The target is deoxyribose-phosphate aldolase from Corynebacterium, or possibly one domain of it: MEEVRSQSAGQHRVLVSPHHVLAAEGAEHVIAVAGYPTGRHHSLVKAAEARLAVQSGAAEVWVAVDALLGDATSLLSELVTLREACPLPVRLGLILPEYPALPVVEYVRAAEQAGYQCLIETGSVVSDDEAPDTQLSIESL

The starting design is a 66-residue minibinder with three helices: QSFIDYLWEEFERYAKLMSSDEQKKEFVVAFLELLDEFYDEYDYEDPEDIVDFFEEILERAVEAVQ

This is the structural model for those sequences.
Amino acid sequence: MEEVRSQSAGQHRVLVSPHHVLAAEGAEHVIAVAGYPTGRHHSLVKAAEARLAVQSGAAEVWVAVDALLGDATSLLSELVTLREACPLPVRLGLILPEYPALPVVEYVRAAEQAGYQCLIETGSVVSDDEAPDTQLSIESL
Amino acid sequence: QSFIDYLWEEFERYAKLMSSDEQKKEFVVAFLELLDEFYDEYDYEDPEDIVDFFEEILERAVEAVQ
Repeated sequence: MEEVRSQSAGQHRVLVSPHHVLAAEGAEHVIAVAGYPTGRHHSLVKAAEARLAVQSGAAEVWVAVDALLGDATSLLSELVTLREACPLPVRLGLILPEYPALPVVEYVRAAEQAGYQCLIETGSVVSDDEAPDTQLSIESL
Repeated sequence: QSFIDYLWEEFERYAKLMSSDEQKKEFVVAFLELLDEFYDEYDYEDPEDIVDFFEEILERAVEAVQ
């Protein structure tokens, strides 16, 4: 899988699948995805993808979750699992599902509680409500 | 020790079977490709099932690089 490349603040950033992190040679900031695109991977599979991506050179991991998951406690538990797999200073982002079963505010809250740094939009903004009151940065895929 | 740390120790044991740093890189790539290929074909009814899955993928990754 080849992902979108972006530049910010004079840095070269690339977004890659976990097994392509080593091929992202020359990038100053490598972002790997875990559980992407379906979000239906077992949480420990996502954790393995994320940890190996970090060990391969990724500075940041964006986590996909199952859009059909309707339990906020289970969402938080999974995000914590990924945080444990990728200790600070690794940056974590939560990919917001396009048509989630849970209200977007539950995703924001879980990401904040689990110590994530950003939320990633996949085509639909948090447009049904005012922008949530959050310190998390918002990124786009 | 968390369950993630347990699985990680297993991963490191297999990685040490590689004969060079280049083969270790190939092993990591193979393992991740196999994880991505088979993650939805395995039944995770209890904790031992995920361990069995990881061990199977580790073994396949070793075979793929040898």

The site centers on a target helix that displays Leu44, Val45, Ala48 and Leu52, bordered by the polar Glu49, Arg51, Gln55 and Ser56. A loop carrying Thr38, Arg40, His41 and His42 leads into it. All structures and binding effects here, however believable, are computed and not measured. Each round is compared with the parent, the best design up to that point.

Q: What happens when we change binder tyrosine 39 to glutamate?

A: The result is a poorer predicted binder. Tyr39, on the second helix, hydrogen-bonds to target Thr38 and rests against His41. Glutamate trades that broad ring for a flexible, charged side chain, and the complex can no longer be modelled reliably. This parent may depend on the ring's contacts.

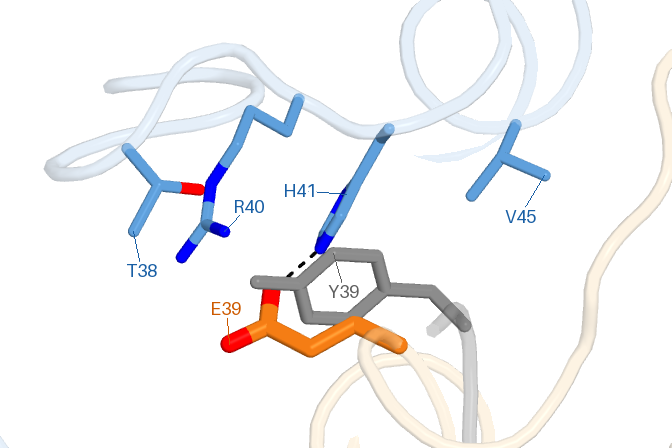
Tyrosine 39 to glutamate near target Thr38, Arg40 and His41, with the old side chain gray, the new one orange and target residues blue. Only one of the repeated predictions is pictured each time, with dashes for its possible hydrogen bonds; a bond that most other predictions lack is treated as absent in the text.

Q: What about leucine 35 to valine, one turn back along that helix?

A: This is a poorer predicted binder. Binder Leu35 makes a hydrophobic contact with target Val45. Valine is shorter and less comfortable in a helix, either of which could matter, but the variant has no dependable placement to inspect.

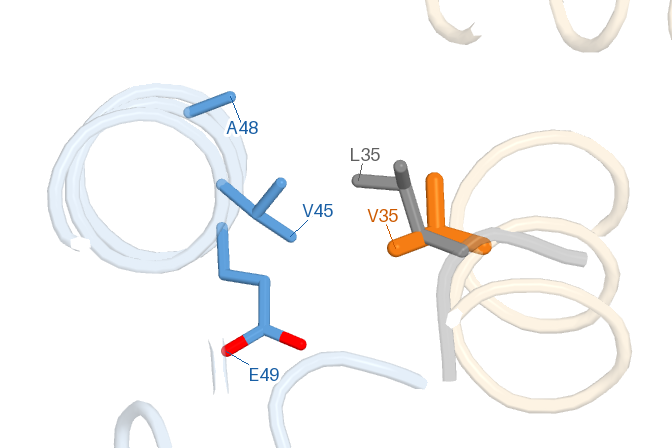
Leucine 35 to valine, with target Val45, Ala48 and Glu49.

Q: And leucine 35 to methionine?

A: Methionine makes a poorer predicted binder, with an uncertain position on the target. It has the length to reach target Val45 and suits a helix, so reach and helix preference cannot explain both substitutions. Leucine's forked shape may be what fits.

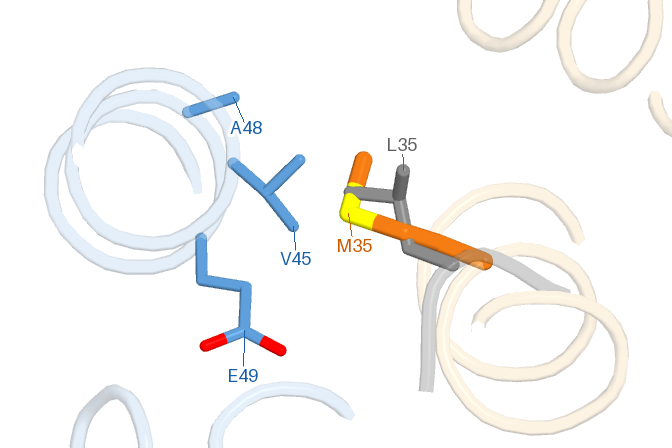
Leucine 35 to methionine beside target Val45, Ala48 and Glu49.

Q: How does tyrosine 44 to histidine fare?

A: It is a poorer predicted binder. Tyr44 sits in the loop between the binder's second and third helices and leans on target His42. The smaller, more polar histidine ring may cover that residue less well, though the modelled complex is too uncertain to tell.

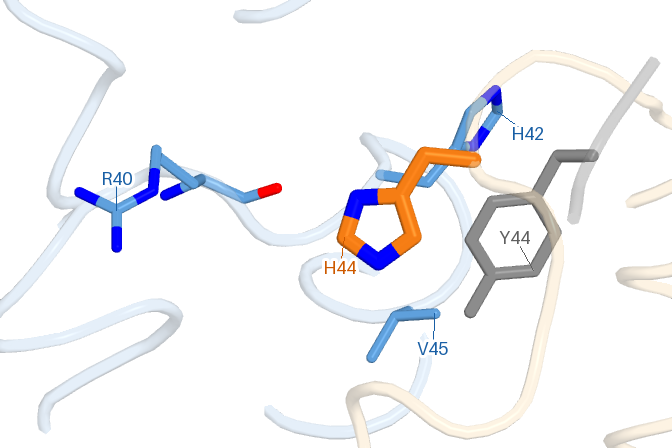
Tyrosine 44 to histidine, with target Arg40, His42 and Val45.

Q: What does leucine 35 to isoleucine do?

A: We get a poorer predicted binder, with no clear binding arrangement. Isoleucine has leucine's size but branches closer to the backbone. Taken with valine and methionine, this suggests that the contact with target Val45 calls for a particular shape as well as hydrophobicity.

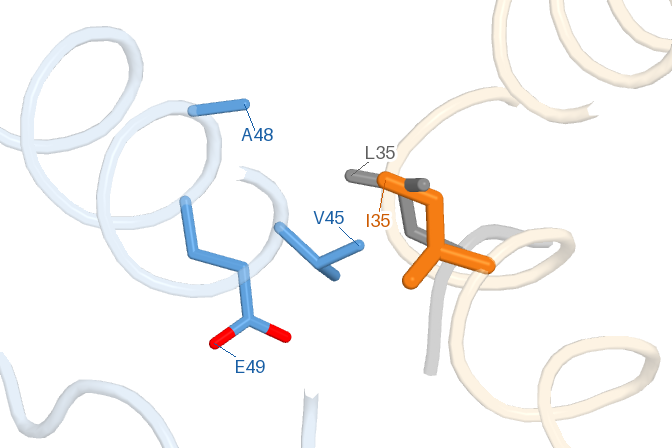
Leucine 35 to isoleucine near target Val45, Ala48 and Glu49.

Q: Suppose we reverse a charge, changing glutamate 33 to arginine?

A: The variant is a poorer predicted binder. Glu33, on the binder's second helix, lies against target His19. A positive side chain might be less welcome beside a histidine, but with no trustworthy model of the new complex, that remains a guess.

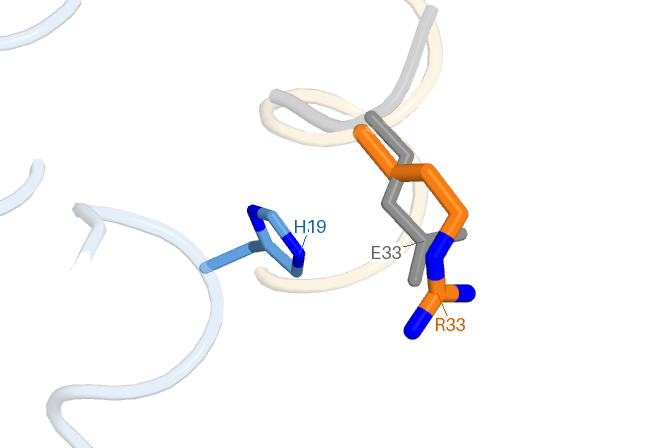
Glutamate 33 to arginine beside target His19.

Q: What comes of valine 28 to glutamine?

A: This is a far better predicted binder, and it becomes the parent. Val28, early in the second helix, only grazes target Ser56. The longer glutamine lies against target Leu52 and hydrogen-bonds to Ser56, which plausibly suits a spot where hydrophobic surface meets a polar rim. Farther along, binder Asp36 gains a hydrogen bond to target His41, and binder Asp40 gains a salt bridge with target Arg40. The whole helix may be better seated.

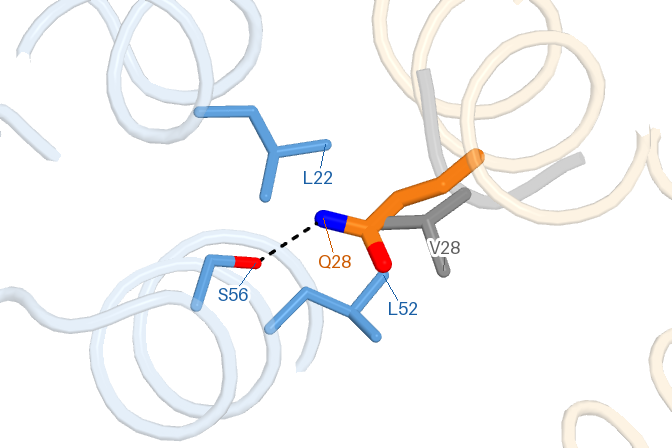
Valine 28 to glutamine, with target Leu22, Leu52 and Ser56.

Q: With Gln28 in place, what about aspartate 36 to tyrosine?

A: That makes a far poorer predicted binder. Binder Asp36 bonds to target His41 but sits near the like-charged Glu49. Tyrosine removes that repulsion, touching Glu49 and hydrogen-bonding to it. However, the His41 bond goes, as do the links from binder Tyr39 to target Thr38 and from binder Asp40 to target Arg40. Those losses seem to outweigh the local gain.

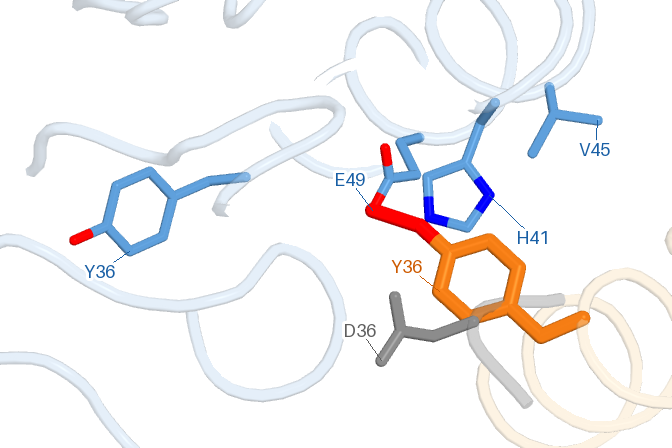
Binder aspartate 36 to tyrosine, with the target's own Tyr36, His41, Val45 and Glu49.

Q: On the third helix, how does isoleucine 50 to phenylalanine do?

A: It is a far poorer predicted binder. Binder Ile50 touches target His42 and Leu44, whereas the phenylalanine touches Leu44 and Val45. The bond to target Thr38 and the salt bridge to Arg40 both disappear, so in this parent the larger ring may shift the binder against the target loop.

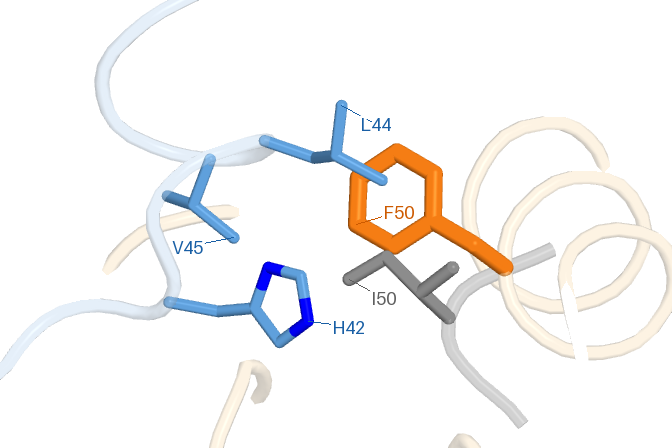
Isoleucine 50 to phenylalanine, with target His42, Leu44 and Val45.

Q: What does tyrosine 39 to glutamate do in the Gln28 parent?

A: Here it yields a far poorer predicted binder. Tyr39 bonds to target Thr38 and lies against Arg40 and His41. Glutamate instead touches His41 and Val45 and bonds to the backbone of His42. Binder Asp40 also loses its salt bridge, and the new contacts apparently fall short of replacing the old.

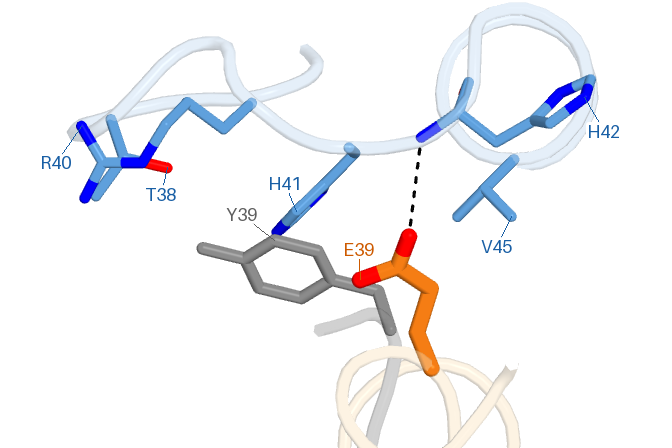
Tyrosine 39 to glutamate among target Thr38, Arg40, His41, His42 and Val45.

Q: And the uncharged counterpart, tyrosine 39 to glutamine?

A: Glutamine gives a poorer predicted binder, though the drop is smaller. It too touches target His41 and Val45, while the Thr38 bond and the salt bridge to target Arg40 are lost. Charge alone therefore seems not to explain glutamate's result, and the ring probably helps organize this parent's loop contacts.

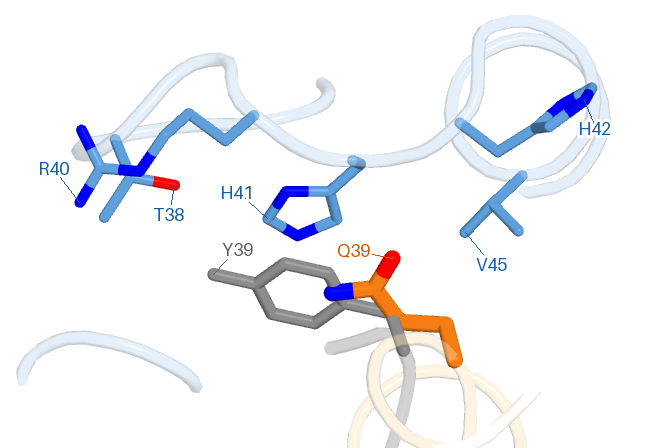
Tyrosine 39 to glutamine among target Thr38, Arg40, His41, His42 and Val45.

Q: What if we combine glutamine 28 to lysine, aspartate 40 to glycine and tyrosine 44 to leucine?

A: The combination is a far poorer predicted binder, with no reliable placement. The replaced side chains served target Leu52 and Ser56, Arg40, and His42, respectively. Glycine cannot form a salt bridge and tends to loosen a helix, but we cannot assign the decline to any one substitution.

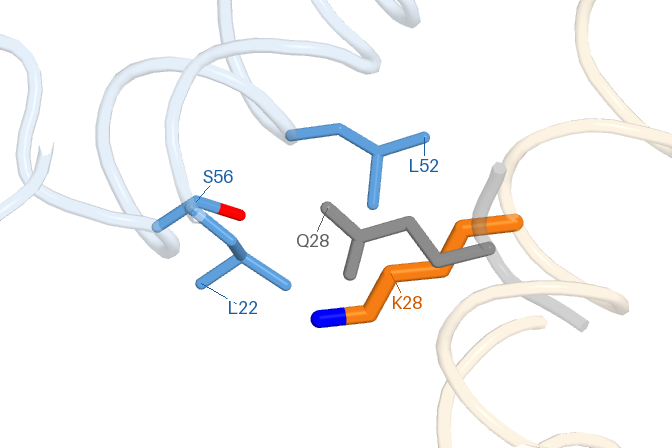
Glutamine 28 to lysine, with target Leu22, Leu52 and Ser56.

Q: How about aspartate 36 to leucine?

A: A far poorer predicted binder results, and its docking is uncertain. Leucine removes the negative charge near target Glu49, but its side chain cannot hydrogen-bond to His41 or Glu49. This binder position probably needs some polar character.

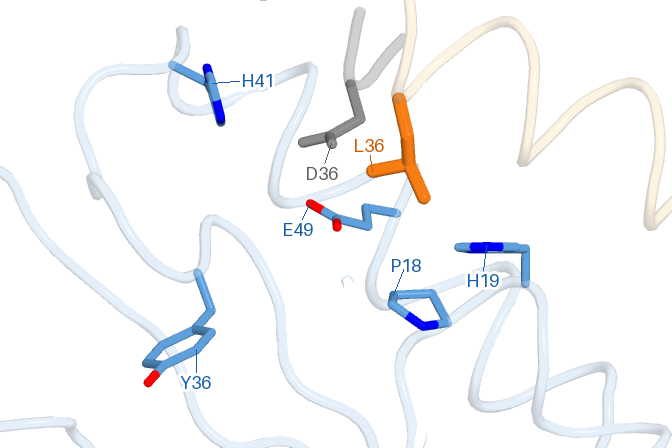
Binder aspartate 36 to leucine, with target His19, His41 and Glu49.

Q: What follows from aspartate 40 to tyrosine?

A: This is a far poorer predicted binder. The salt bridge to target Arg40 gives way to a ring that merely brushes Thr38 and His41. Binder Tyr39 swaps its Thr38 bond for bonds to the backbone of target Arg40 and His42, and binder Leu32 loses touch with target Glu49. The charge pair seems worth more than the rearranged bonds.

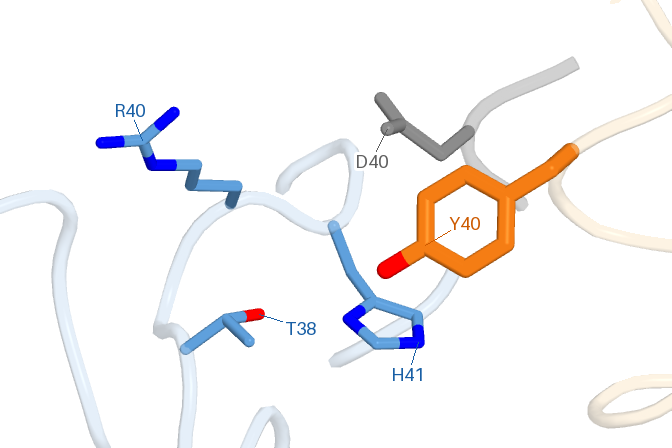
Binder aspartate 40 to tyrosine beside target Thr38, Arg40 and His41.

Q: What about phenylalanine 53 to methionine?

A: Methionine makes a far poorer predicted binder, for which no convincing complex emerges. Phe53, on the binder's third helix, contacts target Val45. Its rigid ring may support that contact, or the binder's own fold, in a way a flexible chain cannot.

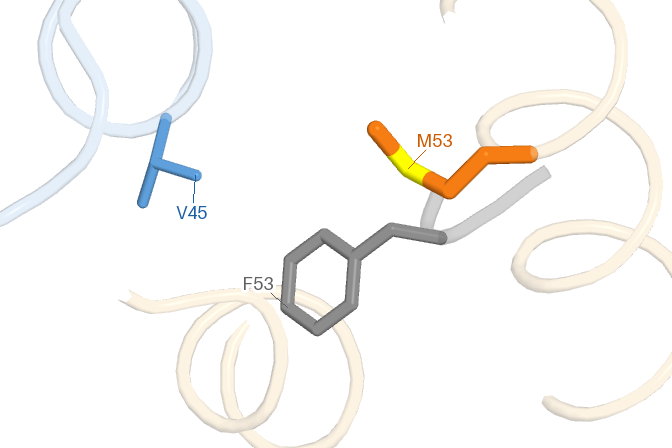
Phenylalanine 53 to methionine beside target Val45.

Q: What happens with tryptophan 8 to phenylalanine, tyrosine 39 to glutamate and isoleucine 50 to phenylalanine together?

A: Together they make a better predicted binder, and all three pass into the new parent. On the first helix, Phe8 keeps tryptophan's contacts with target Arg51 and Leu52 and exchanges Gln55 for Ala48. Glu39 gives up target Thr38 and Arg40, but touches Val45 and hydrogen-bonds to His41 and the His42 backbone. Phe50 adds target Val45 to His42 and Leu44.

Elsewhere, binder Ser2 meets target Glu84, while binder Ile4, Glu33 and Asp36 lose their links to target Thr81, His19 and His41, respectively. Glu39 and Phe50 were each unfavorable alone, and Phe8 is untested alone. The three may allow a different seating, but none can take sole credit.

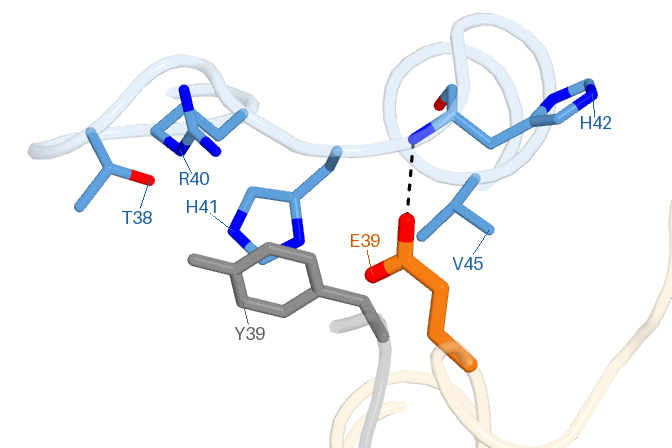
Tyrosine 39 to glutamate, with target Thr38, Arg40, His41, His42 and Val45.

Q: In this parent, what does aspartate 36 to tyrosine do?

A: It produces a better predicted binder and is carried forward. Binder Asp36 has already lost its His41 bond and still sits near the negative charge of target Glu49. Tyrosine lies across target His41, Val45 and Glu49 and hydrogen-bonds to Glu49, although binder Glu39 loses contact with Val45. The reversal from the earlier round may arise because the aspartate now offers little, and the smaller residue at binder position 39 leaves room for a ring.

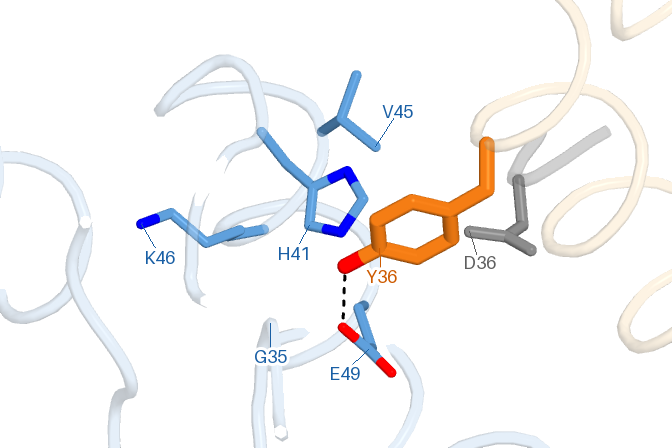
Binder aspartate 36 to tyrosine, with target His41, Val45, Lys46 and Glu49.

Q: How does phenylalanine 53 to tyrosine compare?

A: It is neither a better nor a poorer predicted binder to any clear degree, so the parent stays. Binder Phe53 now only skims target Val45, and tyrosine makes no lasting target contact. Binder Leu32 also loses touch with target Leu52. Retaining a ring may be enough, though methionine was tried in a different parent.

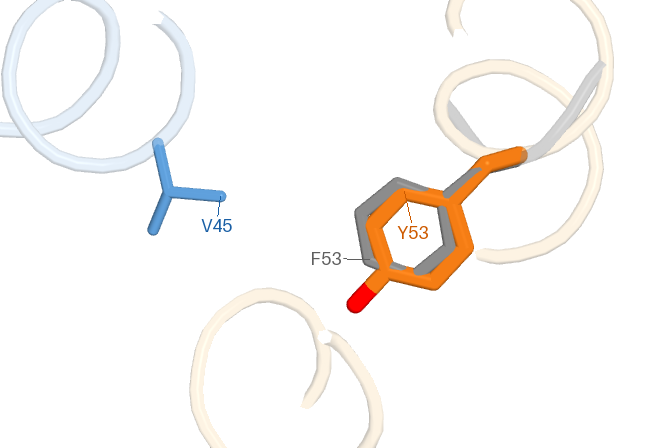
Phenylalanine 53 to tyrosine beside target Val45.

Q: And glutamate 12 to leucine?

A: This is about as good a predicted binder as the parent, which is retained. Glu12, on the first helix, scarcely reaches target Gln55, and leucine finds no consistent partner. Binder Val29 picks up target His19 while binder Leu35 loses target Val45. Position 12 seems too peripheral for added hydrophobicity to help.

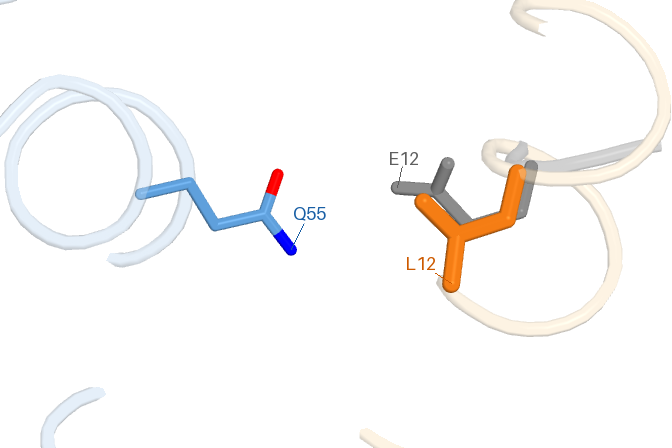
Glutamate 12 to leucine near target Gln55.

The best design overall carries Phe8, Gln28, Tyr36, Glu39 and Phe50. It is a far better predicted binder than the start, with a confidently modelled interface: QSFIDYLFEEFERYAKLMSSDEQKKEFQVAFLELLYEFEDEYDYEDPEDFVDFFEEILERAVEAVQ

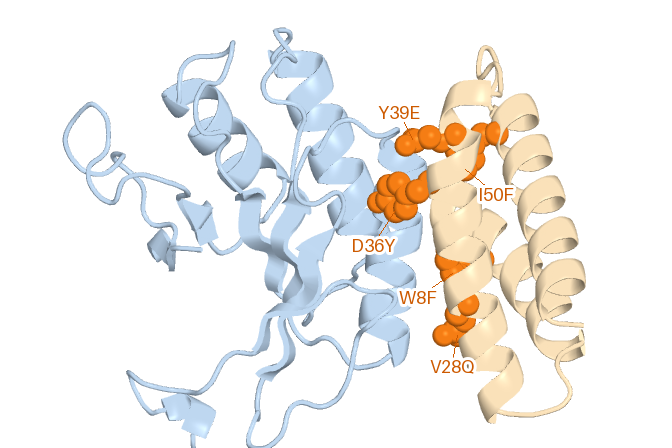
The final complex, with the target pale blue, the binder pale orange and side chains that differ from the start as orange spheres.

So what does this target want? The predictions favor hydrophobic cover along its helix. Binder Phe3 and Phe50 cover target Leu44, Leu35 and Phe50 meet Val45, Ile4 and Phe8 meet Ala48, and Phe8, Phe11, Phe31 and Leu32 surround Leu52. At the rim, they favor side chains that combine reach with polarity. Binder Gln28 lies on target Leu52, though its bond to Ser56 is not evident in the final model. Binder Tyr36 bonds to target Glu49, and Glu39 to His41 and the His42 backbone. Binder Tyr44 rests on His42, and Asp5 pairs with target Arg51.

In the parents tested, the predictions argue against reshaping binder Leu35, shrinking Tyr44, reversing the charge of Glu33, placing leucine at 36, giving up Asp40 or removing the ring at 53. They also warn against treating positions independently: Tyr36, Glu39 and Phe50 are favored in the company of one another and Phe8, yet each alone makes an earlier parent a far poorer predicted binder.